# Designing a minibinder against Mobile element transfer

The target is Mobile element transfer, from Streptomycetaceae.

Target sequence: MYQQHTDEAPPAAPSAATAPPAHEPFTIERGSFCIARCSCGWTGPARRSRDRARTDAEEHRSAP

Starting binder sequence: NNKKFIKRLEKEQIRIIKKSKEDEDIADAVGTFLQRAYEAGYFFSKAFLEAFRNMISVVRKKNPKLAKELIKDFAKFKKAIIKELQ

A model of the two together, with the target as the first chain:
């Protein structure tokens, strides 16, 4: 079973680490589509434009 | 229930496709359907394939050339995810 369903509780507090970003977004490619994703678990729309997917990632970085 | 999830996702993306003026927004809606179905583990299900076919039918009415492109894009997406499973 390769479906990943983690039920880890969100931390009661954010990591005590002093790292400034709570989000570390990146992009992946699947065929003709590029998708912004984030270490927080968020996934953006699939885009045929890499530039648009990068914009999605940056907009997510700027959100809470 | 995979059928419920896929039908809801299909409805959402078809709504976007019908409202969109730009080819790239239409293409992105189709791609988002593929990605979300894959993430949920329902890629290749009967419900998934029916929904994709319906979606392409809607696109074809608006832009037959784009529909042909998206069928090719689907094949590439399939190849990419099959490679990931190896």
């Amino acid at each position: 079973m390769y479906q990943q369903h983690t039920d880890e509780a969100p931390p009661a507090a954010p990591s005590a680490a002093t790292a400034p970003p709570a989000h570390e977004p990146f992009t992946i490619e699947r065929g003709s589509f590029c998708i912004a994703r984030c270490s927080c678990g968020w996934t953006g729309p699939a885009r045929r434009s890499r530039d648009r997917a990068r914009t999605d990632a940056e907009e997510h970085r700027s959100a809470p | 229930n995979n059928k419920k999830f896929i039908k809801r996702l299909e409805k959402e993306q078809i709504r976007i496709i019908k409202k969109s003026k730009e080819d790239e927004d239409i293409a992105d809606a189709v791609g988002t359907f593929l990605q979300r179905a894959y993430e949920a583990g329902y890629f290749f299900s009967k419900a998934f394939l029916e929904a994709f076919r319906n979606m392409i039918s809607v696109v074809r009415k608006k832009n037959p050339k784009l529909a042909k492109e998206l069928i090719k894009d689907f094949a590439k997406f399939k190849k990419a995810i099959i490679k990931e499973l190896q």

All structures and binding outcomes here are computational predictions, and none has been measured.

## Round 1

Q: Estimate whether I to M at binder position 81 improves, impairs or maintains binding.

A: It likely impairs binding. In helix 4, I81 only grazes the target's R30, while M81 rests against it. Elsewhere, the binder's R36 loses its hydrogen bond to the backbone of target G44, which may outweigh the closer contact. The starting design remains the current lead.

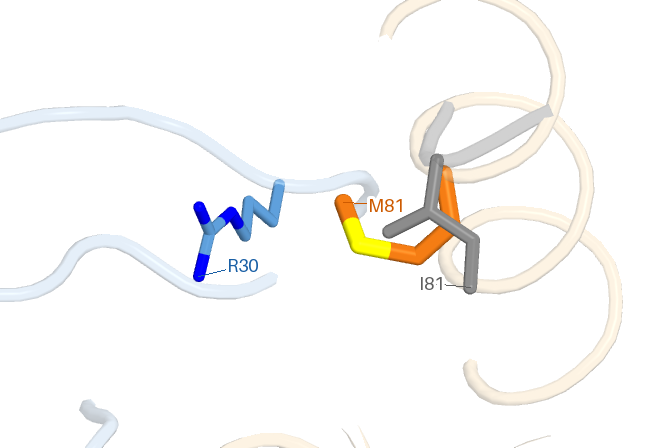
I to M at position 81 beside target R30, with the old side chain gray, the new one orange and target residues blue. These views use one predicted model apiece and draw its polar contacts as dashes; the discussion ignores those that don't recur across predictions.

## Round 2

Q: After K to L at position 4, how well does this binder bind?

A: Probably about as well as before. Neither side chain at this helix 1 position makes lasting contact with the target, so removing the charge seems to matter little. The substitution is not kept.

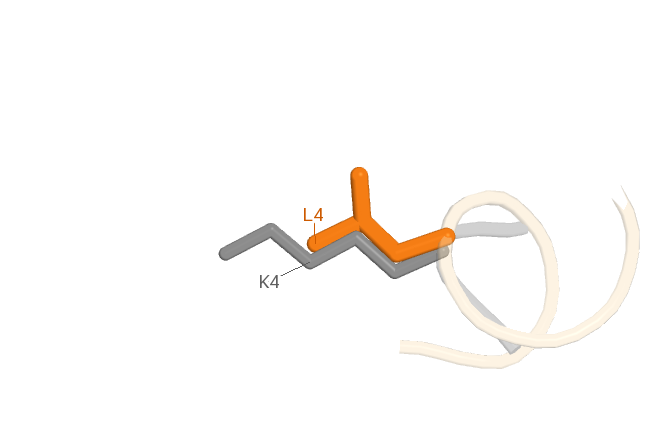
K to L at position 4, with no target residue near enough to draw.

## Round 3

Q: Compared with the current lead, does A to I at position 27, together with E to K at position 69, improve binding?

A: No, predicted binding declines. In helix 2, A27 lies against target R48, and the larger I27 also reaches target F33. In helix 4, K69 replaces a salt bridge to R48 with a nearby positive charge. The binder's I81 gains contact with target R30, but its E24 loses a salt bridge to R48, and its D28 and D73 stop nestling against target A46 and S32, respectively. Repulsion is a plausible cause, though the substitutions are not tested separately. Both are dropped.

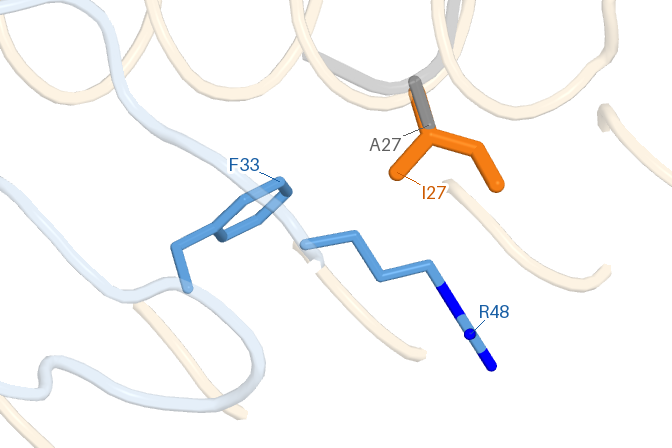
A to I at position 27, with target F33 and R48.

## Round 4

Q: Does E to F at position 24 improve, impair or maintain binding?

A: It likely impairs binding severely. E24, in helix 2, lies along target R48 and forms a salt bridge with it. F24 leans against target R52 instead. An aromatic ring can stack on arginine, but here that appears to be a poor trade for the charge pair. E24 stays.

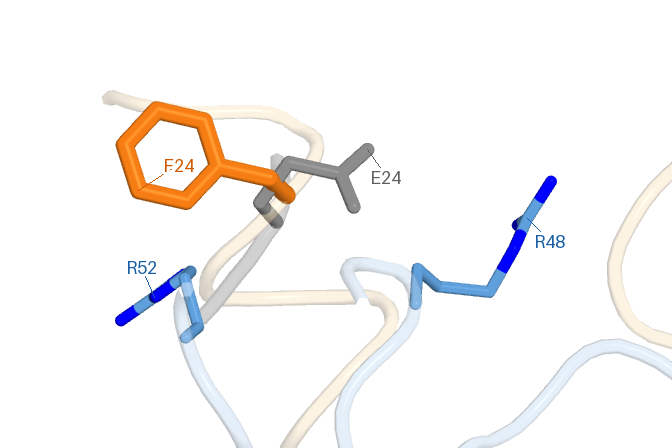
E to F at position 24, with target R48 and R52.

## Round 5

Q: How well does the binder bind after R to N at position 36?

A: Probably better than before. R36, in helix 2, hydrogen-bonds to the backbone of target T43 and G44, whereas N36 makes no lasting contact. However, the binder's E39 now forms salt bridges with target R30 and R37. The benefit may therefore be indirect, coming from a nearby acid engaging these strand arginines. This design becomes the current lead.

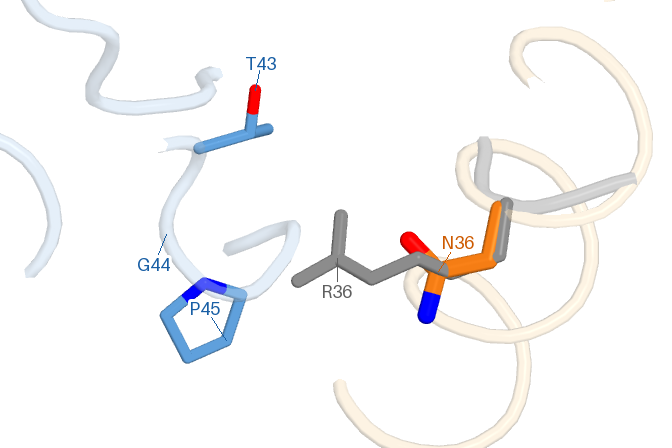
R to N at position 36, with target T43, G44 and P45.

## Round 6

Q: Does Q to S at position 35 give better binding than the current lead?

A: No, predicted binding is on a par. The binder's Q35, in helix 2, rests against the target's I35. The shorter serine only brushes target R30, I35 and A46, which suggests that glutamine's contact contributes little. Q35 stays in the current lead.

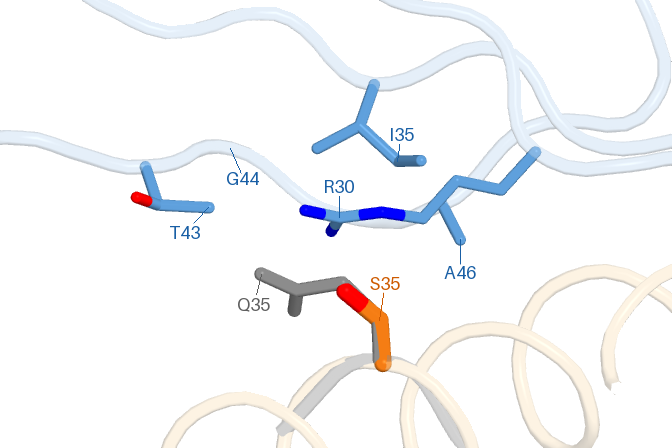
Q to S at position 35, with target R30, I35 and A46 among the residues drawn.

## Round 7

Q: Estimate whether T to R at position 32 improves, impairs or maintains binding.

A: It likely impairs binding severely. T32, in helix 2, hydrogen-bonds to the backbone of target A46. R32 gives that up and brings a positive charge near target R47. The binder's D28 loses its contact with A46 and its hydrogen bond to the R48 backbone, and its Q35 leaves target I35. New contacts, from binder E24 to target S49 and R52 and from binder L34 to target F33, do not compensate. Bulk and repulsion probably unsettle the fit against this loop, and T32 stays.

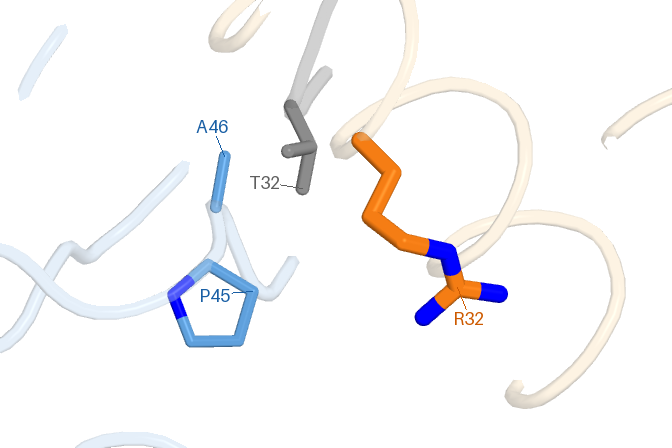
T to R at position 32, with target P45 and A46.

## Round 8

Q: After D to L at position 28 and L to I at position 66, how well does this binder bind?

A: Probably far less well, and the model can no longer place it reliably. D28, in helix 2, sits against target A46 and R47, forms salt bridges with R47 and R52, and hydrogen-bonds to the R48 backbone. Leucine's side chain cannot make those polar interactions. L66, in helix 4, only skims R48, so losing D28 is the likelier cause, although the pair leaves this unproven. Neither is kept.

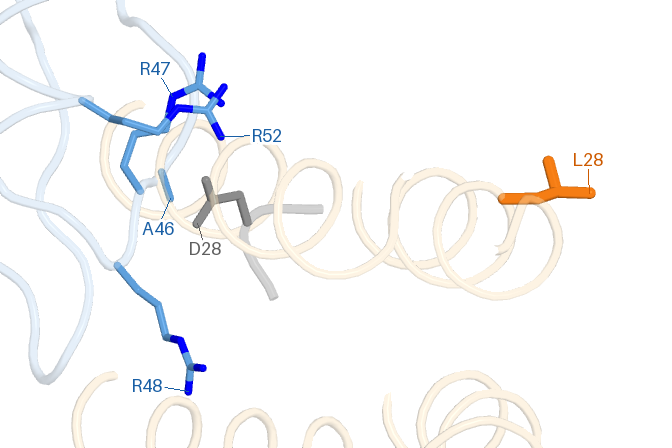
D to L at position 28, laid onto the earlier design's pose, with target A46, R47, R48 and R52.

## Round 9

Q: Against the current lead, does D to N at position 73 improve binding?

A: No, predicted binding falls sharply, and no dependable docking emerges. D73, in helix 4, hydrogen-bonds to target S32, sits against S32 and F33, and forms a salt bridge with R48. Asparagine is nearly the same size but neutral, which points to the negative charge as the key feature. D73 stays.

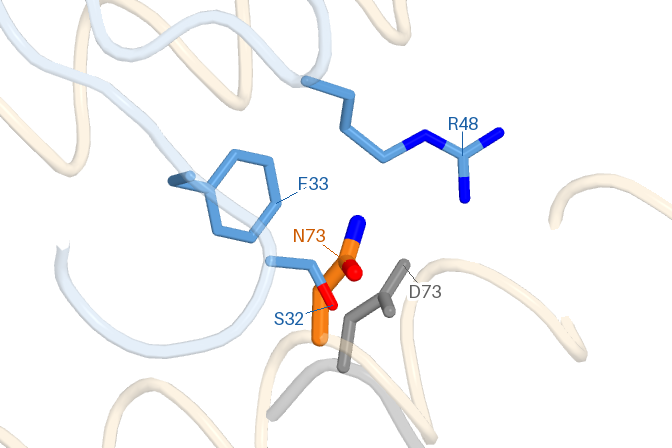
D to N at position 73, laid onto the earlier design's pose, with target S32, F33 and R48.

## Round 10

Q: Would F to Y at position 77 improve, impair or maintain binding?

A: It likely impairs binding. Both rings lie against target R30 from helix 4, so the contacts do not explain the decline. The added hydroxyl may be awkward to accommodate. F77 stays.

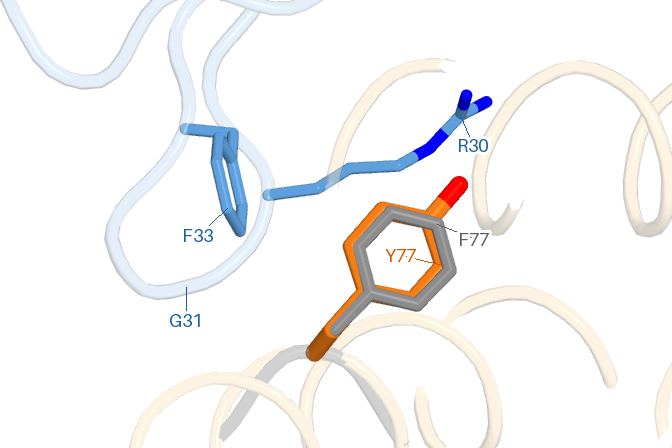
F to Y at position 77, with target R30, G31 and F33.

## Round 11

Q: With Y to A at position 38, how well does the binder bind?

A: Probably less well than before. Y38, in helix 2, lays its ring against target R30, which alanine hardly reaches. The binder's I81 gains contact with R30, but apparently cannot replace the broad aromatic surface. Y38 stays.

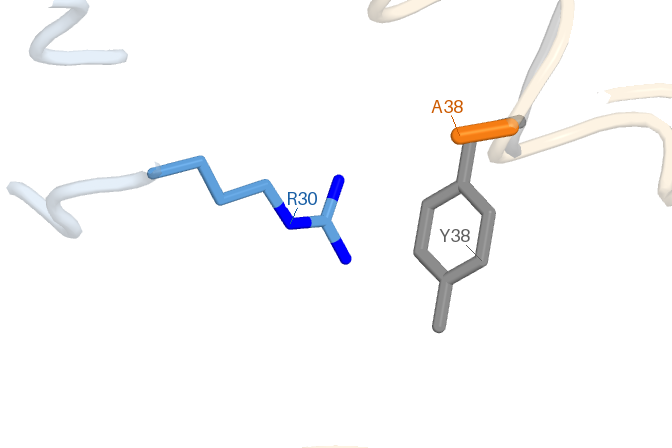
Y to A at position 38, with target R30.

## Round 12

Q: Does E to D at position 39 improve binding over the current lead?

A: No, predicted binding is on a par. Either acid at this helix 2 position forms salt bridges with target R30 and R37, so the shorter side chain seems to have enough reach. The current lead keeps E39.

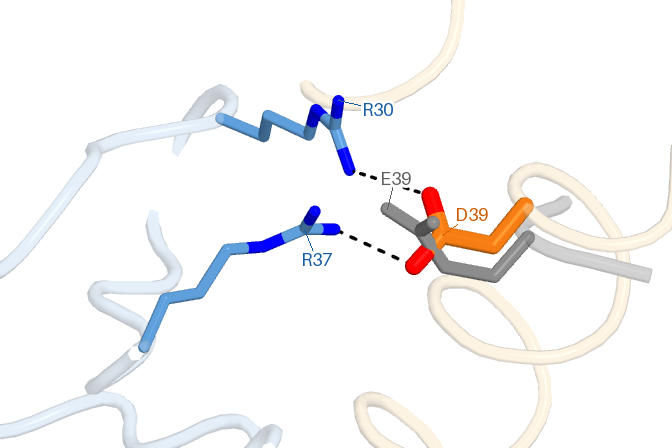
E to D at position 39, with target R30 and R37.

## Round 13

Q: Estimate whether L to M at position 34 improves, impairs or maintains binding.

A: It likely improves binding. L34, in helix 2, scarcely meets target F33, while M34 settles against it. Methionine is longer and unbranched, which probably lets it reach the ring and cover more hydrophobic surface. This design becomes the current lead.

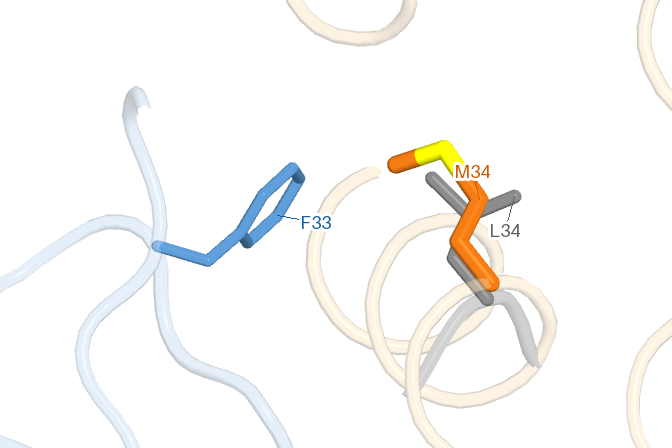
L to M at position 34, with target F33.

## Round 14

Q: After Q to S at position 35 and A to P at position 47, how well does this binder bind?

A: Probably about as well as before. In the current lead, binder Q35 hydrogen-bonds to target R30 and rests against target I35. Serine makes only glancing contact with those residues and target A46. Binder position 47, in helix 3, has no steady contact as either alanine or proline. The pair is tolerated but not kept.

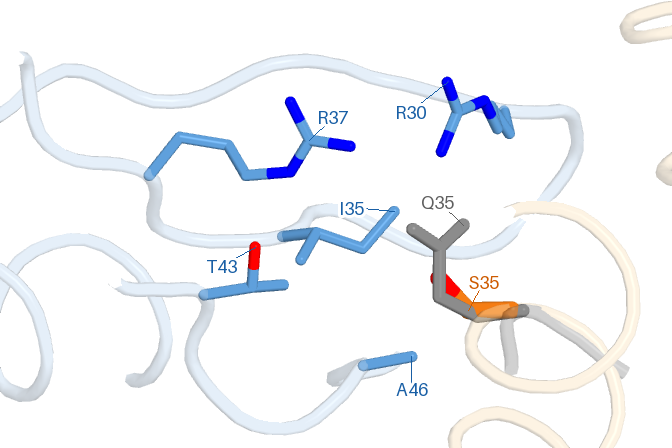
Q to S at position 35, with target R30, I35 and A46 among the residues drawn.

## Round 15

Q: Compared with the current lead, do D to L at position 25 and D to I at position 73 improve binding?

A: No, predicted binding falls sharply, leaving no trustworthy arrangement of the complex. D25, in helix 2, forms a salt bridge with target R52, while D73 engages target S32, F33 and R48. Both acids become hydrophobic. Round 9 suggests that losing the charge at 73 could be enough, so the cost at 25 is unknown. Both substitutions are dropped.

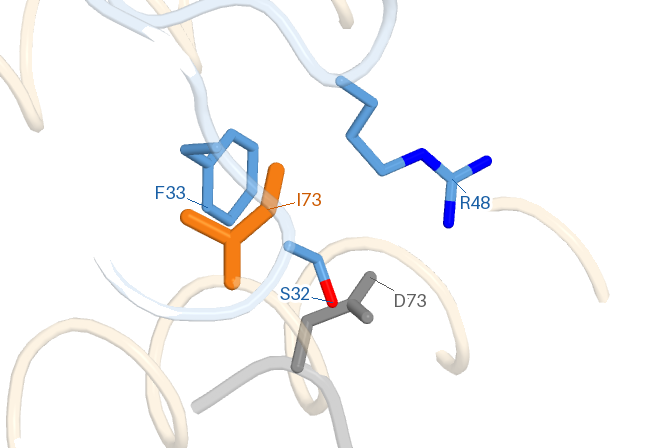
D to I at position 73, laid onto the earlier design's pose, with target S32, F33 and R48.

## Round 16

Q: Do Q to S at position 35 and E to D at position 39 together improve, impair or maintain binding?

A: They likely improve binding. Binder S35 gives up glutamine's contact with target I35 but keeps the hydrogen bond to target R30, and D39 preserves the salt bridges to target R30 and R37. Each substitution alone made little difference before M34 was introduced, so neither can take the credit. The shorter side chains, a helical turn apart, may fit R30 better together, but the contacts do not settle this. The pair joins the current lead.

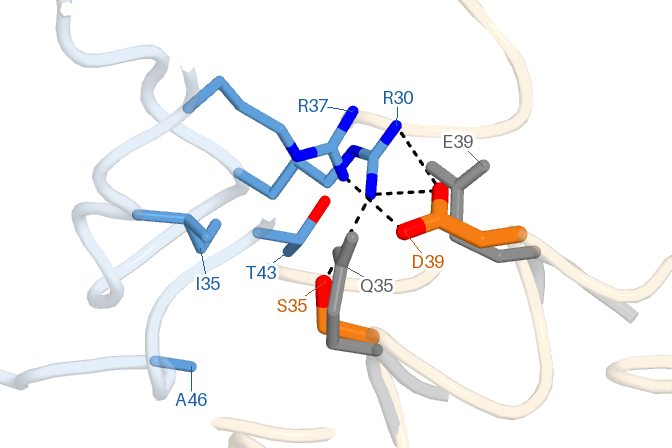
Q to S at position 35 and E to D at position 39, with target R30, I35 and R37 among the residues drawn.

## Round 17

Q: How well does the binder bind after N to R at position 36?

A: Probably about as well as before. N36 has no steady partner, while R36 hydrogen-bonds to the backbone of target T43. Arginine is evidently tolerated here, so the gain in round 5 probably depended on the surrounding residues, perhaps on bringing the acid at binder position 39 into play. N36 stays.

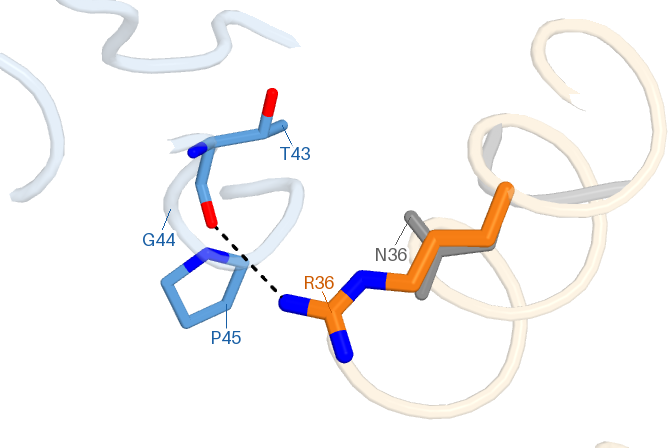
N to R at position 36, with target T43, G44 and P45.

## Round 18

Q: Relative to the current lead, does K to R at position 78 improve binding?

A: No, predicted binding is on a par. Although helix 4 faces the target, neither side chain here makes lasting contact with it, and the charge is unchanged. K78 stays.

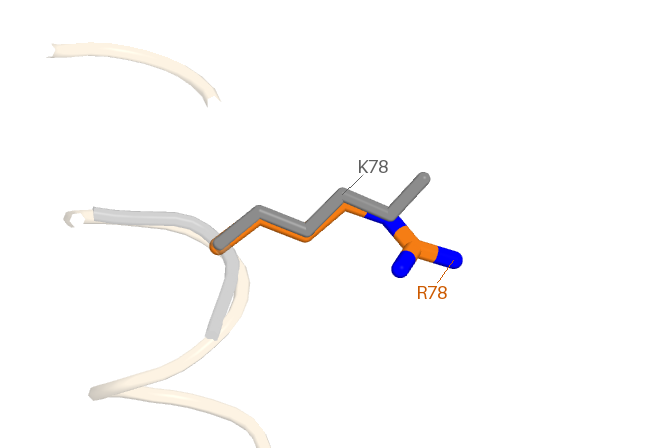
K to R at position 78, with no target residue near enough to draw.

## Round 19

Q: Estimate whether E to R at position 12, with M to V at position 55, improves, impairs or maintains binding.

A: The pair likely maintains binding. Position 12 in helix 1 and position 55 in helix 3 have no steady target contact before or after, which may explain why even a charge reversal is tolerated. Neither is kept.

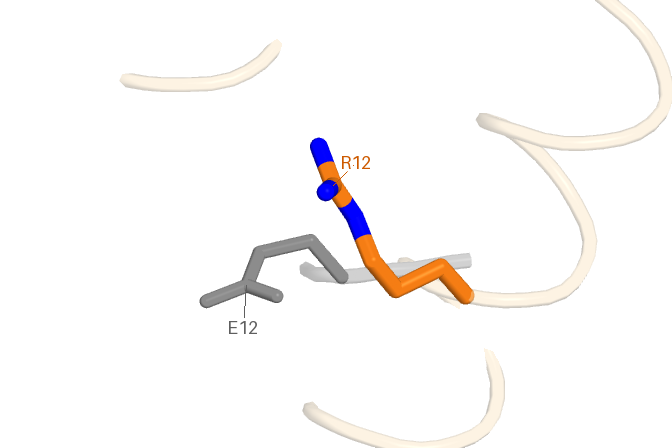
E to R at position 12, with no target residue near enough to draw.

## What this target wants from a binder

The best design comes from round 16 and is predicted to bind far better than the starting one. It carries L to M at position 34, Q to S at 35, R to N at 36 and E to D at 39.

Final binder sequence: NNKKFIKRLEKEQIRIIKKSKEDEDIADAVGTFMSNAYDAGYFFSKAFLEAFRNMISVVRKKNPKLAKELIKDFAKFKKAIIKELQ

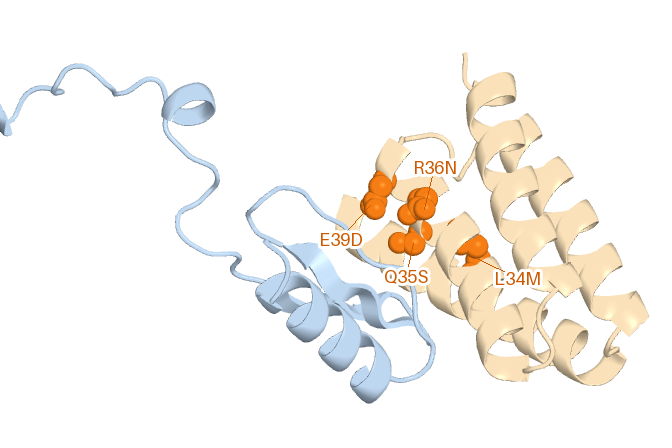
The final complex, with the target pale blue, the binder pale orange and side chains that differ from the start as orange spheres.

The predictions favor acids on helices 2 and 4 facing the target's arginines. Binder E24, E69 and D73 pair with target R48, D28 with R47 and R52, D25 with R52, D39 with R30 and R37, and E84 with R30. The evidence is most direct for E24 and D73, each substituted alone.

They also favor close-fitting side chains between these charges. Binder Y38 and F77 lie against target R30, supported by A80 and I81, while M34 reaches target F33 and A27 meets R48. Small polar residues suit position 32, where threonine hydrogen-bonds to the target's A46 backbone, and position 35, where serine does best alongside D39.

The predictions argue against removing the acids around target R48, placing positive charge near target R47 or R48, shrinking binder Y38, or using tyrosine at 77 or methionine at 81. Substitutions away from the interface make little predicted difference.